Researcher: A binder for this site has to cover a long helical surface where greasy and aromatic side chains lie among charged ones, without burying polar groups unpartnered. The target is a DUF3826 domain-containing protein from Bacteroides acidifaciens, and the binder is a two-helix miniprotein of 67 residues.

Target: MKGLRRVLTEEQIEQILDKYTVGKVAFTLKGYQAIVPNMTEEETAFVLEQLKLAREQAIDYKNMKQISAVFEIYKTKCEQYFNEHGRNWRQMFKDYVNKRNAEKKAQGKKK

Starting binder: SLVEEVEEIIDREMEKFQKKISKKFEEYLDKGEDSEENYRILERLFFLLQIAIIFLPFIILRNILRN

Here is the predicted structure of the unmutated complex.
């Protein structure tokens, strides 16, 4: 491994990787939870598995285009899952956007 | 320490990216268009933020380690 190996030890590199590996999947899940009303434990487990699989397939790719392509597959699987299990993904996202829009317009009118 | 310095670089670049994408998301929200194209753009920005949050730290670290 060329580059900065004499600046960071292998233990230091692993420490950094561990910090950013575990916490960031939780952030993405929180995004889904903001869109899906009363997201169930079963729905959460499905999304978590898709995010894990996407991460495992994308970790060896070196550019955002290839990484994005892998995630688009799992994004589609999650949306299909919601649509097949009593939800309407398109409507949920539109409702989320419209709620955000209404909140912003109310604040602007009060000024 | 050196680990903390590297983590500060990663955190700073992540914050820059998050702010940029969030700002663009807010710009499309402010347009307030009730159109399918606007919803598609907003969805792509939301999804792009999620992808970047998961993978950008690894990309930044790899760049640091390479040089």
């Amino acid at each position: 491994m060329k580059g900065l190996r004499r600046v960071l030890t292998e233990e230091q590199i692993e420490q950094i990787l561990d910090k950013y590996t575990v916490g960031k999947v939780a952030f993405t899940l929180k995004g889904y939870q903001a869109i899906v009303p009363n997201m169930t434990e079963e729905e959460t487990a499905f999304v978590l598995e898709q995010l894990k699989l996407a991460r495992e397939q994308a970790i060896d790719y070196k550019n955002m285009k290839q990484i994005s392509a892998v995630f688009e597959i799992y994004k589609t699987k999650c949306e299909q899952y919601f649509n097949e299990h009593g939800r309407n993904w398109r409507q949920m996202f539109k409702d989320y956007v419209n709620k955000r829009n209404a909140e912003k317009k109310a604040q602007g009118k009060k000024k | 320490s050196l680990v903390e310095e590297v983590e500060e670089i990663i955190d700073r670049e992540m914050e820059k990216f998050q702010k940029k994408i969030s700002k663009k998301f807010e710009e499309y929200l402010d347009k307030g268009e009730d159109s399918e194209e606007n919803y598609r753009i907003l969805e792509r920005l939301f999804f792009l933020l999620q992808i970047a949050i998961i993978f950008l730290p690894f990309i930044i670290l790899r760049n640091i380690l390479r040089n």

Modeller: All the structures and binding outcomes here are computed, not measured in a laboratory. Each round is compared with the incumbent, the best design so far.

Researcher: Rank L42Y+R62N against the starting design: which binds more strongly?

Modeller: The starting design, by prediction. Its Leu42 rests against the target's Phe93 and Val97, and its Arg62 hydrogen-bonds to the target backbone at Ile59 and Tyr61. The variant has no reliable modelled placement, so crowding by tyrosine and the shorter reach of asparagine are only possible explanations.

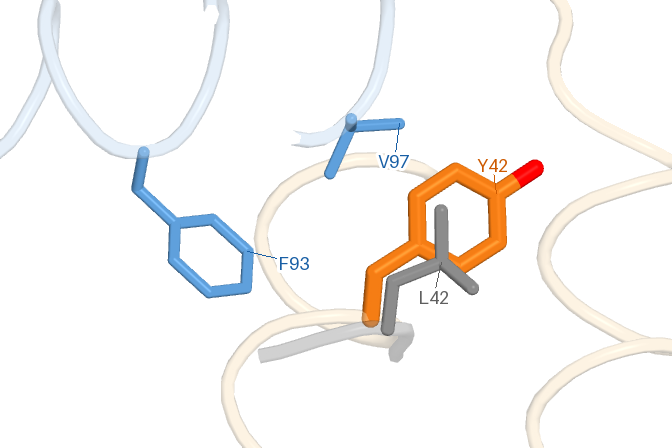
L42Y near target Phe93 and Val97, with the old side chain gray, the new one orange and target residues blue. The close-ups each come from a single predicted structure, whose polar contacts are dashed; the description keeps to bonds found in a majority of the models.

Researcher: Would Y39H+A52M strengthen the binder's grip?

Modeller: No, predicted binding stays roughly where it was. Histidine at 39 keeps tyrosine's contact with target Lys94 but loses Val97. Alanine at 52 only grazes target Met64, whereas methionine reaches Met64, Ser68 and Phe71. Gain and loss may cancel, and the starting design stays.

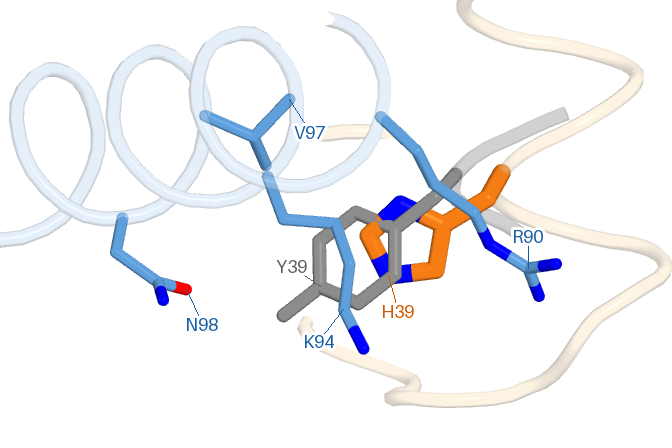
Y39H with target Arg90, Lys94, Val97 and Asn98.

Researcher: Verdict on Q50M+I51Y?

Modeller: Beneficial in the prediction, making this the incumbent. Binder Gln50 engages target Thr28 alone; methionine has a backbone hydrogen bond there and also lies against Gly31 and Tyr32. Binder Ile51 touches only target Phe71, while tyrosine adds Leu51 and Tyr32, hydrogen-bonding to the latter. A flexible nonpolar chain and a hydroxyl-tipped ring plausibly suit this aromatic patch, though their shares cannot be separated.

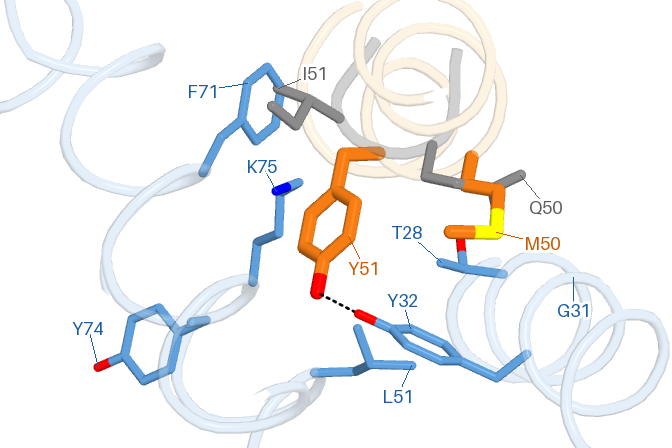
Q50M+I51Y with target Thr28, Gly31, Tyr32, Leu51 and Phe71.

Researcher: If V3W+L29H were adopted, would it be worth keeping?

Modeller: No, computed binding declines. Tryptophan at 3 adds target Gln15 to valine's Gln12 and Ile16. Binder Leu29 nestles among target Val97, Arg100, Asn101 and Lys104; histidine swaps the Val97 packing for a hydrogen bond to its backbone and forms another to Lys104. These added contacts leave the decline unexplained.

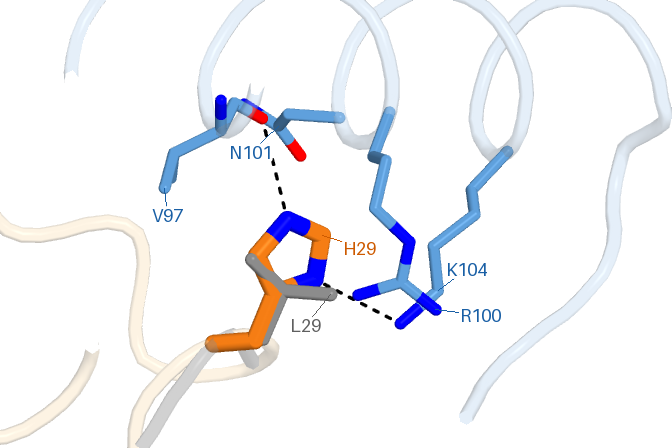
L29H with target Val97, Arg100, Asn101 and Lys104.

Researcher: Should E26P+Y51R bind worse than the incumbent?

Modeller: Yes, far worse by prediction. The replacements remove binder Glu26's salt bridges to target Arg100 and Lys104, along with Tyr51's ring. No dependable bound structure emerges. Proline could disturb the first helix, and arginine could be a poor fit among nonpolar neighbours.

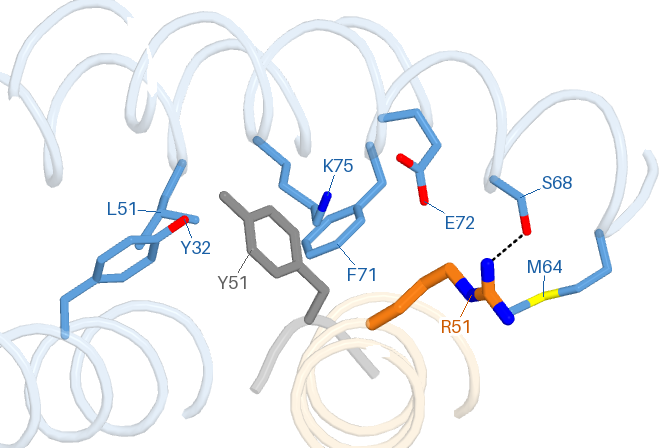
Y51R with target Tyr32, Leu51, Phe71 and Lys75.

Researcher: What happens to binding with E7N+L29V?

Modeller: It is predicted to stay level, so the incumbent remains. Asparagine at 7 loses glutamate's salt bridge to target Lys19 but stays on Tyr20. Valine at 29 keeps target Arg100 and Asn101, adding a backbone hydrogen bond to the latter, and releases Val97 and Lys104. Those lost contacts seem dispensable here.

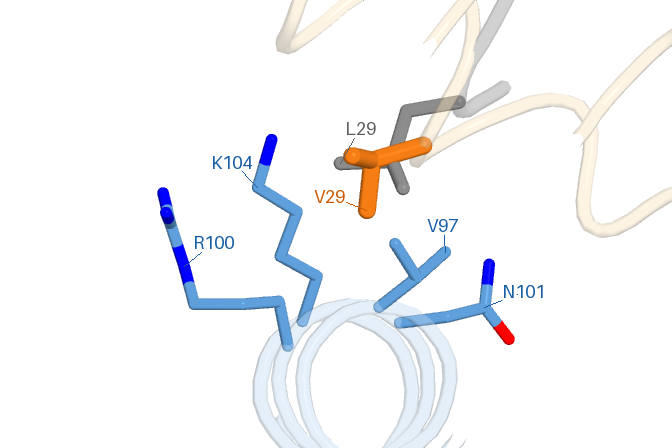
L29V with target Val97, Arg100, Asn101 and Lys104.

Researcher: Which binds more strongly, L49K+I53P or the incumbent?

Modeller: The variant appears stronger in the prediction and takes over. Binder Leu49 has no lasting target contact, and lysine merely brushes target Phe27. Proline at 53 touches target Lys24 and Phe27, just as isoleucine does. Nearby, binder Ile54 shifts from target Thr28 to Lys24, and binder Phe47 picks up Glu72. Proline might reshape the helix, but the contacts give no clear cause.

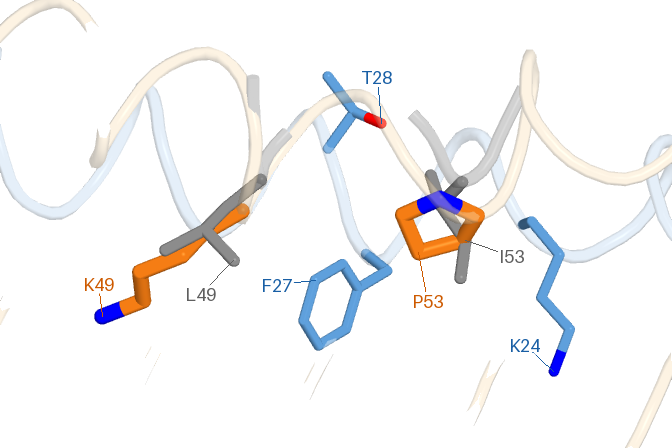
L49K+I53P with target Lys24, Phe27 and Thr28.

Researcher: Would V6I+F58H tighten the grip?

Modeller: Yes, predicted binding strengthens, and this becomes the incumbent. Valine at 6 touches target Ile16, and the longer isoleucine also reaches Leu4 and Leu8. Histidine at 58 retains phenylalanine's contacts with target Leu17, Ala58, Ile59 and Ile67 but gives up Thr21, Arg55 and Phe71. Binder Arg62 also gains a salt bridge to target Glu10. Fuller packing at 6 is a plausible contributor, though neither replacement is isolated.

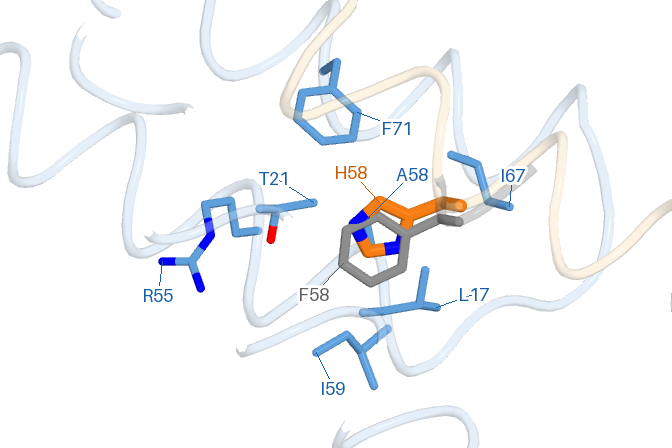
F58H with target Leu17, Arg55, Ala58, Ile59, Ile67 and Phe71.

Researcher: Verdict on E7M+P53M?

Modeller: Strongly detrimental, as modelled. Methionine at 7 extends glutamate's Tyr20 contact to target Gln15, Ile16 and Lys19, and methionine at 53 keeps target Lys24 and Phe27. Further along, binder Pro57, His58 and Leu61 lose target Thr21, Ile59 and Ile13 respectively. Removing the proline may change how that stretch sits.

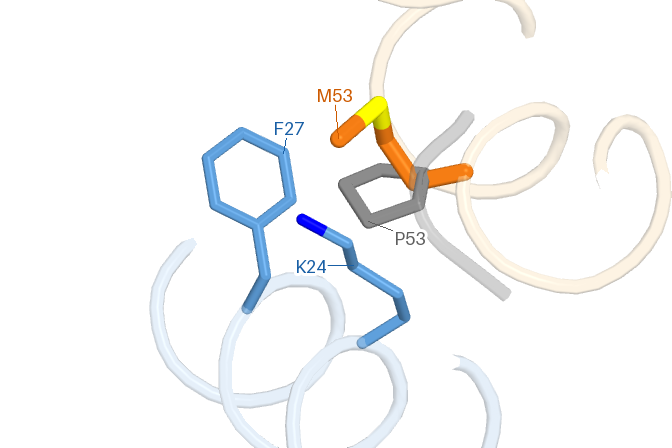
P53M with target Lys24 and Phe27.

Researcher: Would F25L+L29M be worth adopting?

Modeller: No, predicted binding falls sharply. Binder Phe25 skims target Phe93, Tyr96 and Arg100, while leucine makes no steady contact. Methionine at 29 keeps target Val97 and Arg100 but loses Asn101 and Lys104. Such modest losses hardly explain the fall; the phenylalanine might also support the binder's own fold.

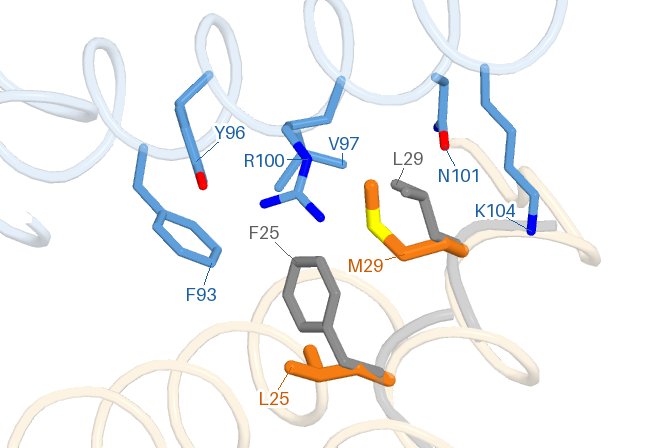
F25L+L29M with target Phe93, Tyr96, Val97, Arg100, Asn101 and Lys104.

Researcher: Should we expect L29H+E43K to bind worse than the incumbent?

Modeller: Yes, it is predicted to be worse. Histidine at 29 again trades packing for hydrogen bonds, now to target Asn101 and the Val97 backbone. Binder Glu43, although near target Glu79, hydrogen-bonds to Trp89 and pairs with Arg90. Lysine can replace neither interaction and keeps only the Phe93 contact, which may contribute to the decline.

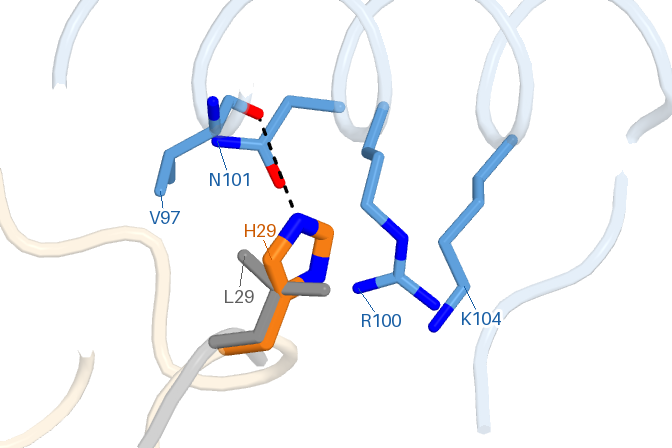
L29H with target Val97, Arg100, Asn101 and Lys104.

Researcher: What happens when the binder carries E36H+E43V?

Modeller: Computed binding deteriorates greatly. Binder Glu36 has a salt bridge to target Lys94, whereas histidine just grazes Arg90. Valine at 43 keeps target Phe93 but loses Trp89 and Arg90. Removing both carboxylates probably leaves this basic patch poorly matched.

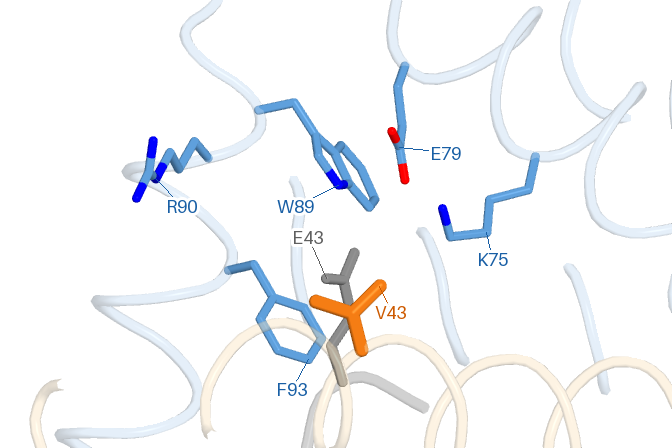
E43V with target Glu79, Trp89, Arg90 and Phe93.

Researcher: How does Y51G+H58E rank against the incumbent?

Modeller: The incumbent is predicted to bind far more strongly. Its Tyr51 lies among target Thr28, Tyr32, Leu51, Phe71 and Lys75, and glycine holds none of them. Glutamate at 58 gains a salt bridge to target Arg55 but loses Ala58 and Ile67. That ion pair seems unable to make up for the lost packing.

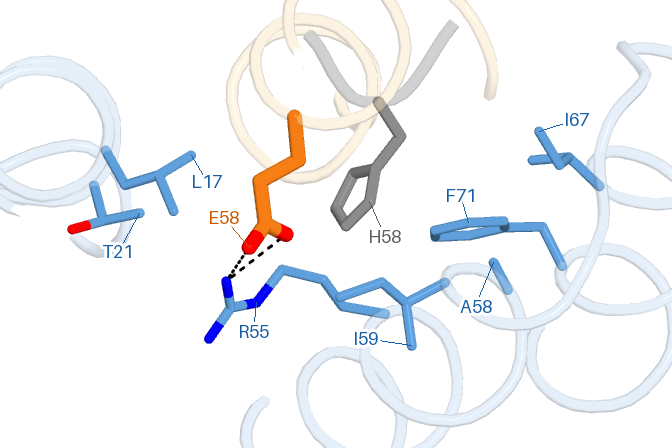
H58E with target Leu17, Arg55, Ala58, Ile59 and Ile67.

Researcher: Would M50Q+P53A strengthen the grip?

Modeller: No, the modelled grip weakens. Glutamine at 50 keeps target Thr28 and Gly31 and adds Phe27, but loses methionine's contact with Tyr32. Alanine at 53 touches target Lys24 and Phe27 as proline does. The missing Tyr32 contact or an altered helix shape could be responsible.

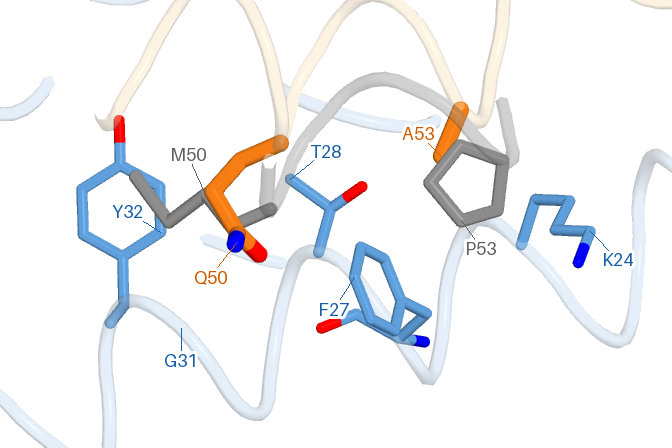
M50Q+P53A with target Lys24, Phe27, Thr28, Gly31 and Tyr32.

Researcher: Verdict on M50S+R66D?

Modeller: Detrimental, by prediction. Serine at 50 keeps target Thr28 but falls short of Gly31 and Tyr32. Aspartate at 66 exchanges a backbone hydrogen bond with target Arg5 for a salt bridge. Both polar substitutes for binder Met50 lose Tyr32, suggesting that its nonpolar reach matters.

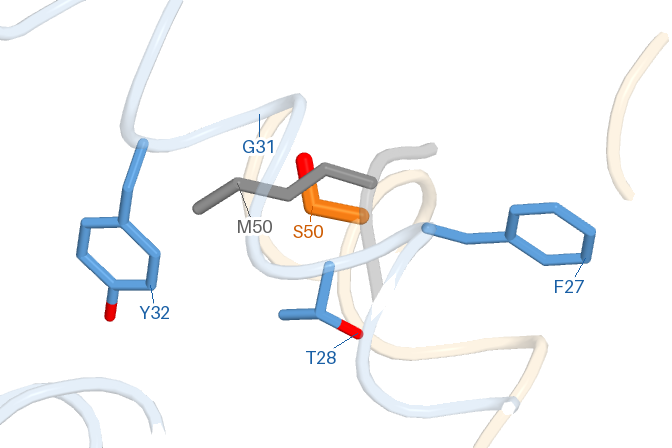
M50S with target Thr28, Gly31 and Tyr32.

Researcher: If R44K+Y51I were adopted, would it be worth keeping?

Modeller: No, expected binding declines steeply. Binder Arg44 pairs with target Glu72, and lysine fails to hold that contact despite having the same charge. Isoleucine at 51 retains only target Phe71, losing tyrosine's wider packing and its hydrogen bond to Tyr32. Being nonpolar may not be enough there.

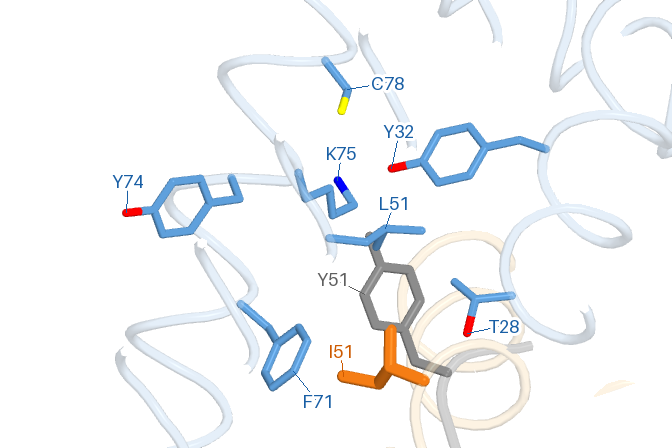
Y51I with target Thr28, Tyr32, Leu51, Phe71 and Lys75.

Researcher: Should L2F+F46K bind worse than the incumbent?

Modeller: No, the prediction is about the same, so the incumbent stays. Phenylalanine at 2 adds target Leu8 to leucine's Leu4 contact. Lysine at 46 loses target Gly31 but still lies along Ile35, Phe93 and Tyr96. Its hydrocarbon stem may stand in for the ring, and a hydrogen bond to Tyr96 may offset its nearness to the target's positive Arg100.

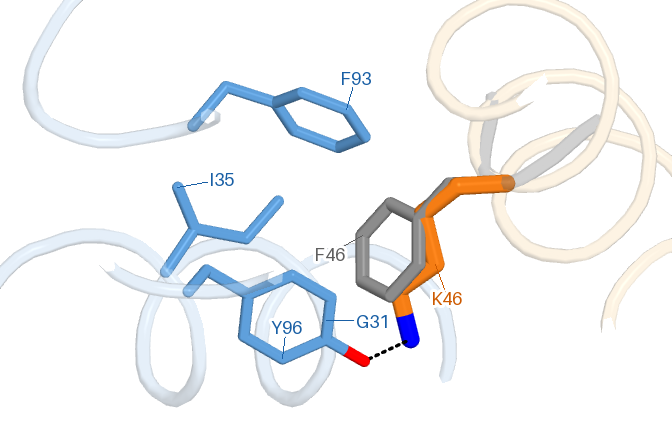
F46K with target Gly31, Ile35, Phe93 and Tyr96.

Researcher: Which design is best overall?

Modeller: The one carrying V6I+L49K+Q50M+I51Y+I53P+F58H. It is predicted to bind far better than the start, with a confidently modelled interface.

Final binder: SLVEEIEEIIDREMEKFQKKISKKFEEYLDKGEDSEENYRILERLFFLKMYAPIFLPHIILRNILRN

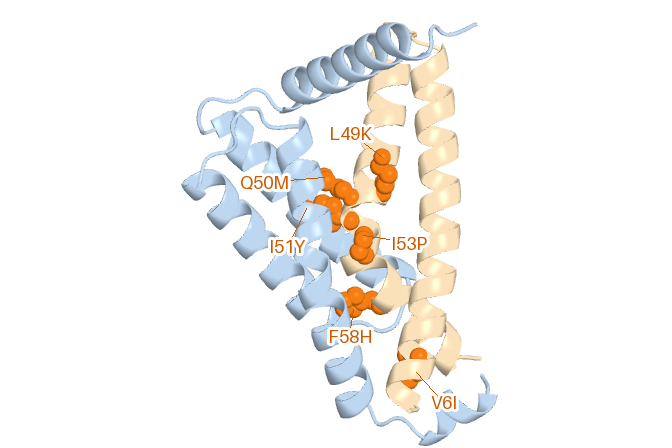
The final complex, with the target pale blue, the binder pale orange and side chains that differ from the start as orange spheres.

Researcher: What does this target want from a binder?

Modeller: Replacements come in pairs, so single-position preferences are inferences. At the centre, the predictions favor a long nonpolar side chain at binder position 50 and tyrosine at 51, both reaching target Tyr32. They favor keeping Pro53, although its contacts do not show why. Toward one end, the favored design sets Ile6 against target Leu4, Leu8 and Ile16, and the His58 ring against Leu17, Ala58, Ile59 and Ile67.

For the charged surface, they favor binder Glu26, Glu36 and Glu43 facing target Arg100, Lys104, Lys94 and Arg90, with binder Arg44 opposite Glu72. Position 29 accepts leucine or valine, while designs with histidine or methionine there fare worse. The predictions argue against polar replacements at 50, losing the ring at 51, removing those glutamates, and assuming that a new salt bridge will repay lost packing.